Designing a minibinder against a putative quinol monooxygenase

The target, a putative quinol monooxygenase from Streptomyces hygroscopicus: MSHTYLQIIVDYQIESGAEQTVLEALAHLAADSRQEPGNLSYEFFRDVEDPLHVVVLERYTDDEAFAAHRASPHFATIATEQIIPHLTERVVRTFSSR

The starting minibinder, 83 residues long: DDFSSSSPSDIEATFSLDKDGKFTVKVKNKKGDTKTVDATLDRDEKSVTFTNPFYGIREKIIEEDFGKPMKVGDTKKAYLGAV

Predicted starting complex, target first:
């Protein structure tokens, strides 16, 4: 039986002045996301050459697991309310073994 | 019930190629409202780019399916709820 998983790579451009707010929110979101049954990993990294640029690496067991992440209370309260409104750009790359 | 919902906003985007050859995206916010805006498809990069009509944020989505041919009337769904 073939194995499938989702690799998600997200690039953020943060609005100037909001970097501390976003990074603190990301730390909380990462901690909560790692506790989801279908989350395999959640890591985020700040670009040393552009402090307003963050890369997030997320891996989920399948599409259903990623949907559960998007529907989670921590996504709604942290990502939607504290992170996304402070971004100027979001790039999402999705890689599937299907 | 969107006014009290903690449901994810802008997590669903439906891309389509219309009869006039125009590539567009329909974005749904957490209240269930939808808006349609123009999108740019780059098949070599396997990307679609658009301005989120609810947040004003520039969105780019890169995945394999965007490198494949589309016919008039075809739709593709993608999710913006990665953070």

The site comprised a target strand, Thr88 to Thr94, with nearby loop residues Ile84 and Leu87 and helical residues including Arg70 and Phe75. The binder's sixth strand paired with that strand through backbone hydrogen bonds from Arg58, Lys60 and Ile62, while its seventh strand and C-terminal tail reached the target's helices. All structures and binding outcomes described here were computed by a model rather than measured. Edits always refer to the binder, and each variant was built from and compared with the incumbent, the best design up to that point.

1. E59F+Y79D sharply reduced predicted binding. Binder Glu59, in the sixth strand, had formed a salt bridge with target Arg90, and binder Tyr79, in the seventh, had rested against target Arg70. The variant could not be placed reliably on the target. Losing either the charge pair or the aromatic packing could have been responsible.

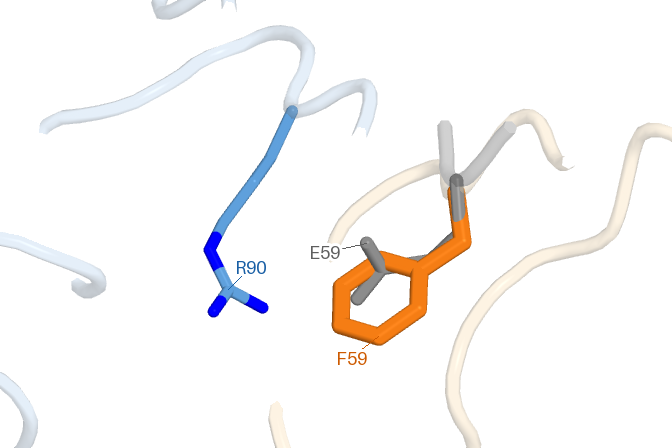
E59F beside target Arg90, with the old side chain in gray, the new one in orange and the target in blue. Throughout, dashed lines are the polar contacts of just the one model drawn; the text goes by what most predictions agree on, which may be fewer bonds.

2. L80V left predicted binding about the same, and the starting design was kept. In the seventh strand, binder Leu80 had hydrogen bonded through its backbone to target Arg90, which valine only grazed. The binder's terminal Val83 gained a backbone hydrogen bond to target His69 and lost contact with target Ile84, so gains and losses may have balanced.

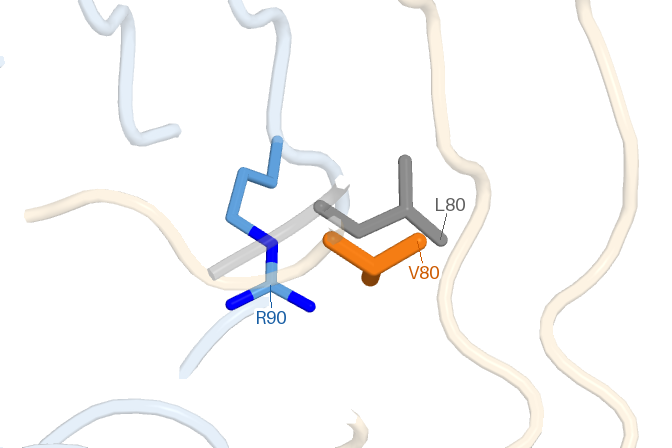
L80V shown with target Arg90.

3. G81D made no appreciable difference in silico and was not retained. Gly81, in the binder's tail, had made only glancing contacts, whereas aspartate lay against target Arg70 and Phi75's neighboring helical surface, specifically Phe75. An acid suits a nearby arginine, but any benefit may have been offset by losing glycine's backbone freedom.

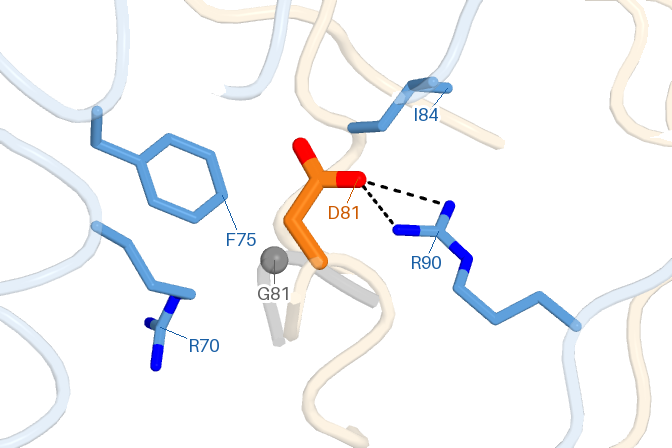
G81D among target Arg70, Phe75, Ile84 and Arg90.

4. Y55L+I57Y underperformed the incumbent in silico. The binder's loop residue Tyr55 had leaned on target Ile84, and its strand residue Ile57 on target Leu87 through Arg90. No dependable bound arrangement emerged for the variant, so the contacts could not distinguish the effect of removing one ring from that of adding another.

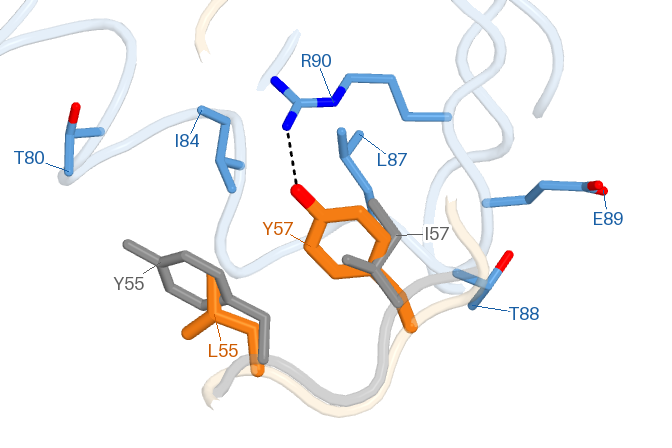
Y55L+I57Y with target Thr80, Ile84 and Leu87 through Arg90.

5. With D10P+L80R, predicted affinity decreased. The binder's loop residue Asp10 had lacked a consistent partner, while its Leu80 backbone had bonded to target Arg90. The variant's placement was uncertain. Proline may have constrained the loop, or the new arginine may have been repelled by target Arg70 and Arg90.

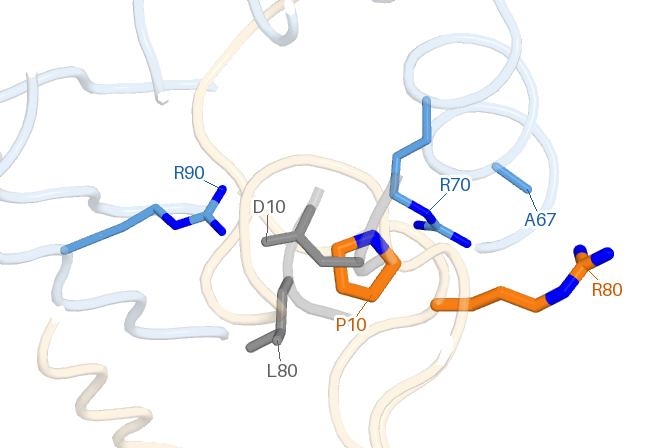
D10P+L80R laid onto the earlier design's pose, with target Ala67, Arg70 and Arg90.

6. I57H+Y79W performed on a par with the incumbent in silico and was set aside. Binder His57 kept isoleucine's contacts with target Leu87 and Thr88 but not with Glu89 and Arg90. Binder Trp79 met target Arg70 as tyrosine had, consistent with either ring offering a flat face to arginine.

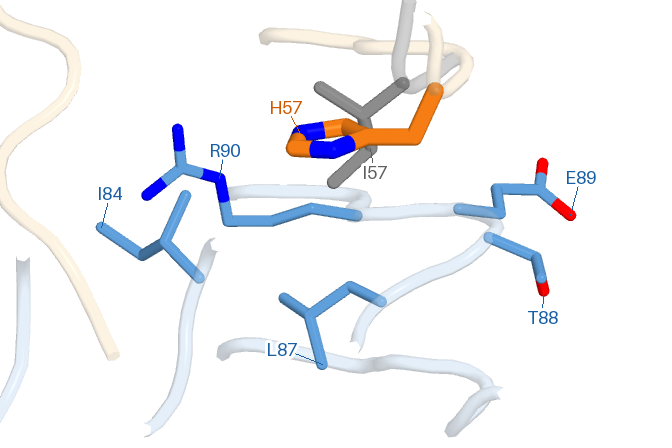
I57H with target Ile84 and Leu87 through Arg90.

7. R58K improved predicted binding and became the incumbent. Like arginine, binder Lys58 made backbone hydrogen bonds with target Thr88 and Arg90 and lay against target Glu89. Both side chains offer a positive charge to that acid, and the unchanged contacts did not explain the gain.

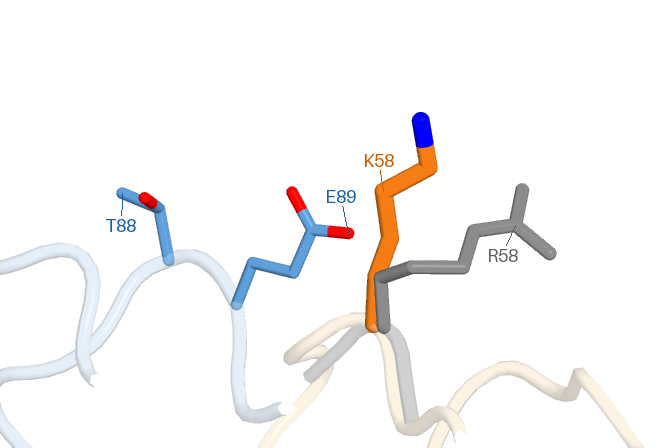
R58K next to target Thr88 and Glu89.

8. K58R+I62V increased predicted affinity, and both edits were carried forward. Binder position 58 kept its contacts, and binder Val62, like isoleucine, paired with the backbone of target Val92 and Thr94 and touched Arg93. Because K58R restored the original residue, I62V alone accounted for the advance over the start. The smaller strand-favoring side chain may have fitted more easily.

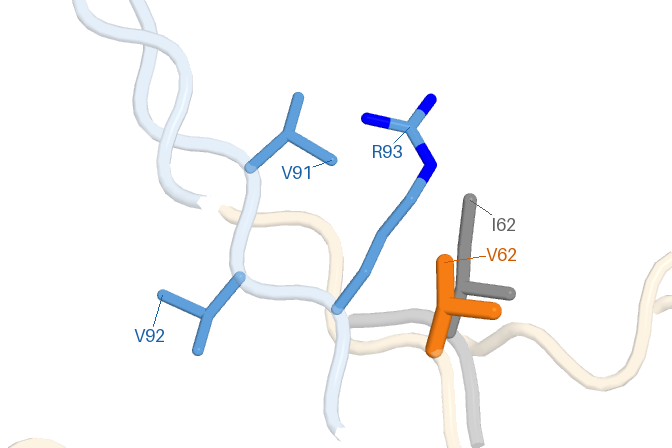
I62V alongside target Val91, Val92 and Arg93.

9. A13L outperformed the incumbent in silico and replaced it. Neither alanine nor leucine at this position in the binder's first strand made sustained contact with the target, yet the binder shifted. Its Val83 gained packing against target Thr80, its Tyr79 left target Arg70, and its Leu80 lost the hydrogen bond to target Arg90. Leucine may have acted indirectly, by altering packing within the binder.

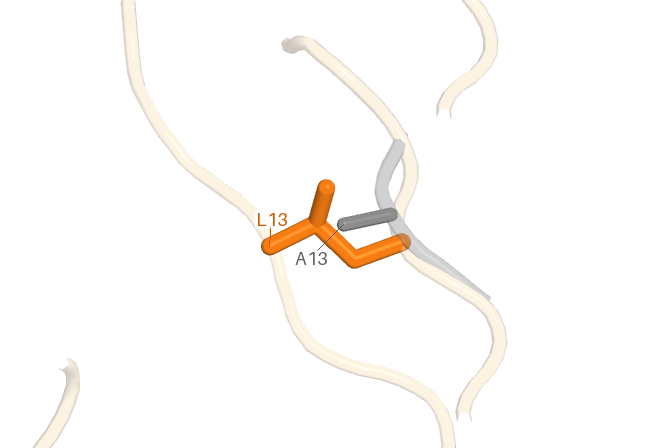
A13L, with no target residue close enough to be drawn.

10. R58Y caused a large decrease in predicted affinity. Binder Tyr58 preserved the strand pairing and the contact with target Glu89, but without a positive charge to complement that acid. The binder also moved, losing a backbone hydrogen bond from its Gly81 to target Arg90 and the packing of its Val83 against target Thr80. Both the lost charge and the displacement could have contributed.

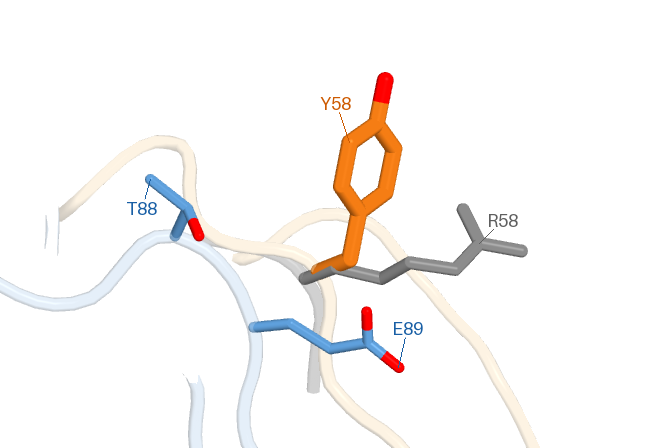
R58Y next to target Thr88 and Glu89.

11. After Y55L, predicted binding was essentially unchanged, and the incumbent stayed. Binder Leu55 only brushed target Ile84, where tyrosine had packed, while binder Arg58 gained a salt bridge with target Glu89. This tolerance suggests that I57Y was the costly edit in variant 4, although the background had since changed.

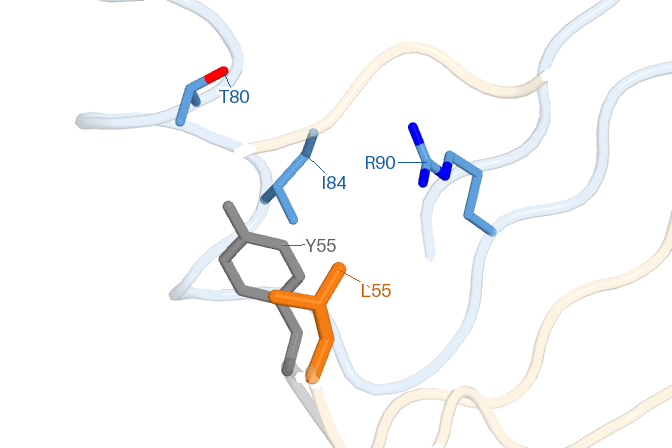
Y55L with target Thr80, Ile84 and Arg90.

12. E59D+K60Q reduced predicted binding. Binder Asp59 still formed a salt bridge with target Arg90, and binder Gln60 retained lysine's backbone bonds to target Arg90 and Val92 and its contact with Val91. The shorter acid or the missing positive charge may have mattered, but the contacts gave no clear explanation.

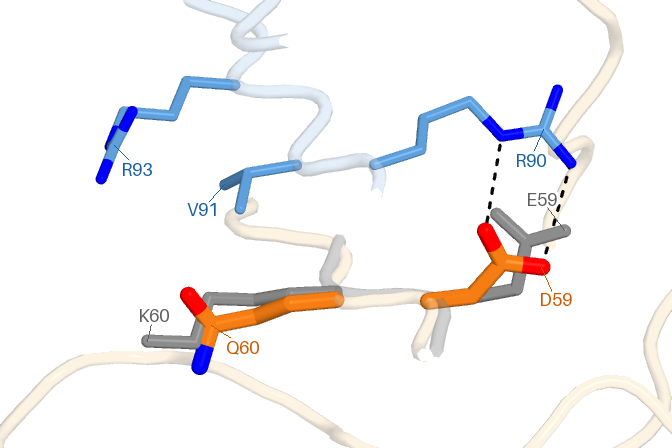
E59D+K60Q alongside target Arg90, Val91 and Arg93.

13. I61D underperformed by a wide margin in silico. Both residues at this position in the binder's sixth strand merely skimmed target Val92. The binder nevertheless shifted, and its tail lost the Gly81 bond to target Arg90 and the Val83 packing against target Thr80. Aspartate, charged and poorly suited to strands, may have unsettled the structure supporting the interface.

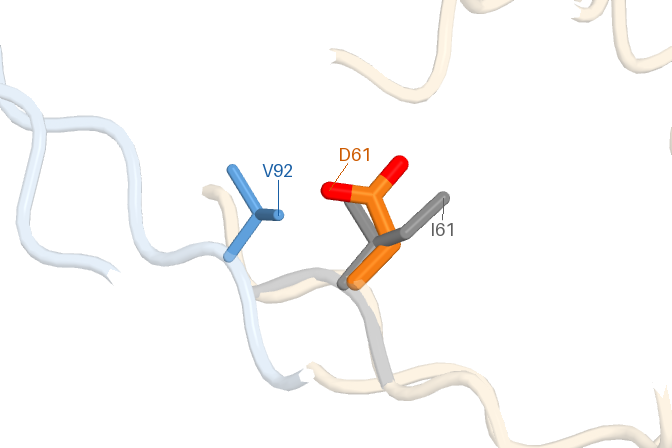
I61D shown with target Val92.

14. With D33E+V62T, predicted affinity fell steeply. Position 33, in the binder's third strand, had no stable target contact before or after. Binder Thr62 kept valine's backbone bonds to target Val92 and Thr94 and its contact with Arg93. Replacing a methyl group with a hydroxyl may have been costly there, although neither edit was tested alone.

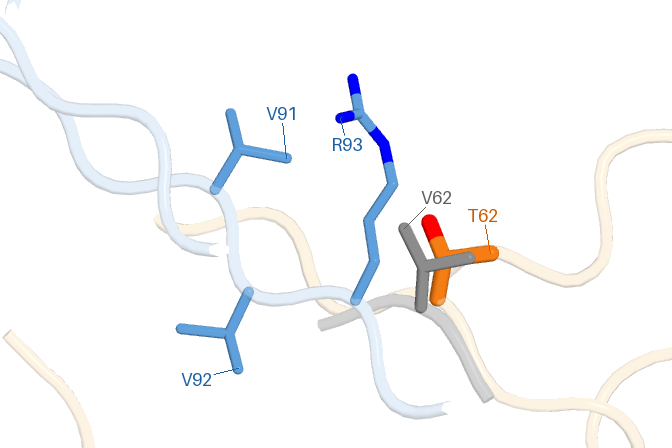
V62T alongside target Val91, Val92 and Arg93.

15. Y55N roughly matched the incumbent in silico and was not adopted. The small polar side chain gave up most of tyrosine's contact with target Ile84, but binder Ile57 came to rest there, and binder Ser5 hydrogen bonded to target Asp63. Binder Val83 lost its packing against target Thr80, suggesting that this contact was dispensable.

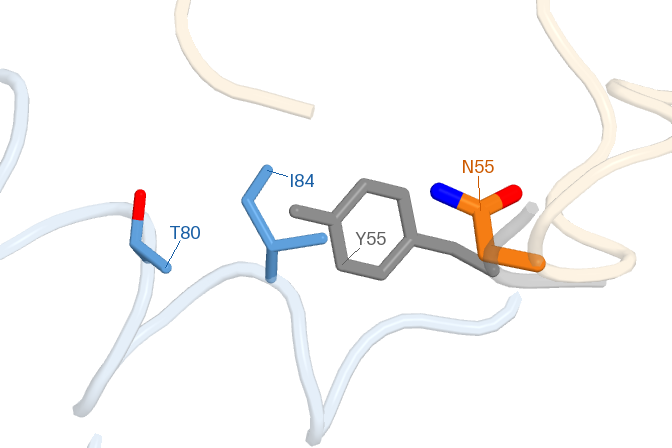
Y55N with target Thr80 and Ile84.

16. Y55D had little effect on predicted affinity, so tyrosine was kept. Binder Asp55 made no lasting target contact, and binder Ile57 again took over the packing against target Ile84. Such compensation may explain why a charged residue could stand in for an aromatic one in this loop.

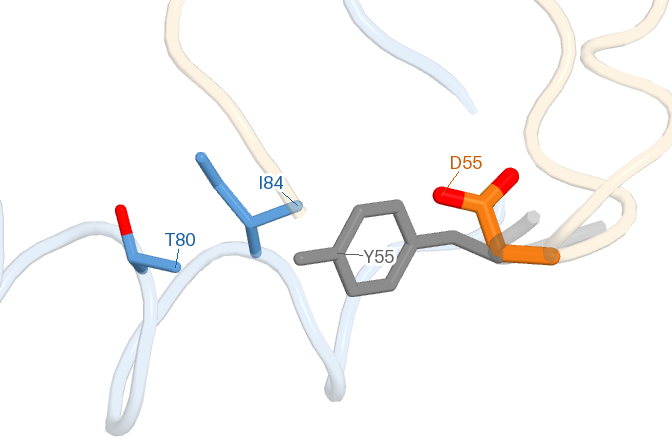
Y55D with target Thr80 and Ile84.

17. L80M greatly reduced predicted binding. Binder Leu80 had only lightly touched target Arg70, Arg90 and Val92, whereas methionine settled against Arg90. Binder Gly81 lost its hydrogen bond to that arginine, and binder Val83 its packing against target Thr80. The longer side chain may have disturbed the tail, which would fit the earlier tolerance of compact valine.

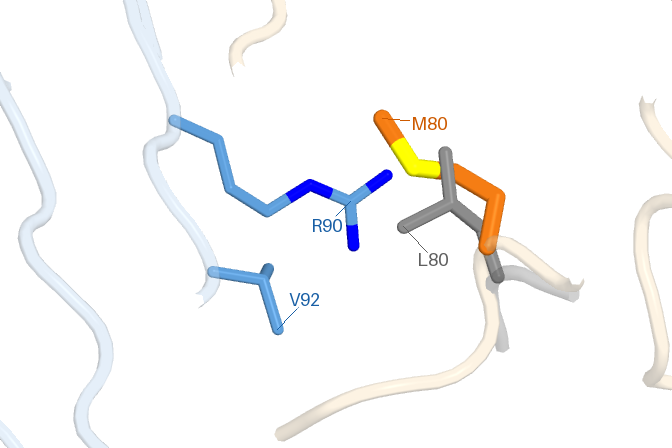
L80M beside target Arg90 and Val92.

18. R58D fell far behind the incumbent in silico. Binder Asp58 kept the backbone bonds to target Thr88 and Arg90 but placed a negative charge against target Glu89, a likely source of repulsion. The binder shifted, and its Ala82 replaced its Gly81 as the tail's hydrogen bond partner for target Arg90.

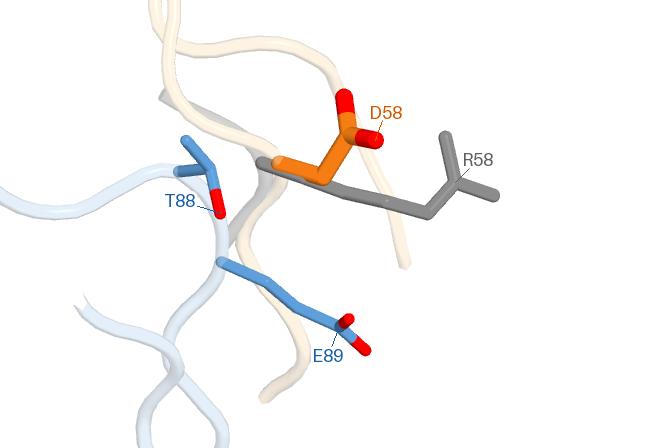
R58D next to target Thr88 and Glu89.

19. I57M left predicted binding about level and was not carried forward. Binder Ile57 had rested on target Leu87, and flexible methionine extended that contact to target Thr88 and Arg90. Binder Ser7 also met target Ala71, but touching more of the target brought no computed advantage.

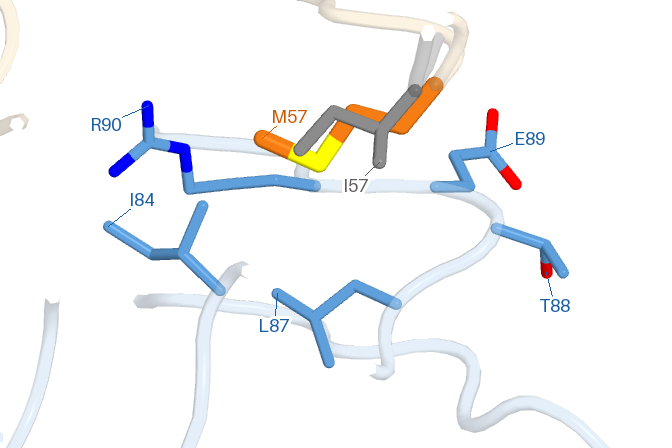
I57M with target Ile84 and Leu87 through Arg90.

The best design was variant 9, which differed from the start by A13L+I62V: DDFSSSSPSDIELTFSLDKDGKFTVKVKNKKGDTKTVDATLDRDEKSVTFTNPFYGIREKIVEEDFGKPMKVGDTKKAYLGAV

It far outperformed the starting design in silico, and its interface was modelled with confidence.

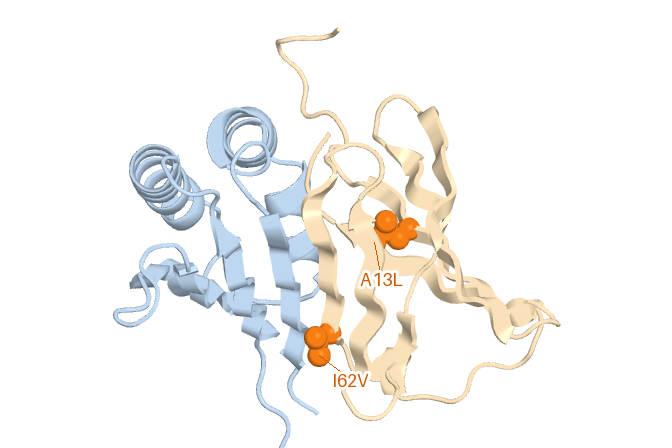
The whole final complex, with the target in pale blue, the binder in pale orange and the side chains changed by A13L+I62V as orange spheres.

The predictions favored a binder strand paired with target Thr88 to Thr94 through the backbones of binder positions 58, 60 and 62. Side chains mattered even when that pairing survived. The preferred binder had arginine or lysine at 58 beside target Glu89, glutamate at 59 for target Arg90, and lysine at 60 against target Val91, although 59 and 60 were only changed in combined edits. It also had hydrophobic, branched residues at 61 and 62, isoleucine and valine respectively, and leucine at 13, away from direct contact.

Around that strand, binder Ser9 hydrogen bonded to the backbone of target Arg70, and binder Asp10 formed a salt bridge with its side chain. The backbone bond from binder Gly81 to target Arg90 appeared worth preserving, since it vanished in several of the largest predicted losses. Binder position 55 accepted varied chemistry, and 57 accepted methionine or, alongside Y79W, histidine. The predictions disfavored tyrosine or aspartate at binder position 58, aspartate at 61 and methionine at 80. With less certainty, combined edits also argued against tyrosine at 57, replacing Glu59, threonine at 62 and arginine at 80.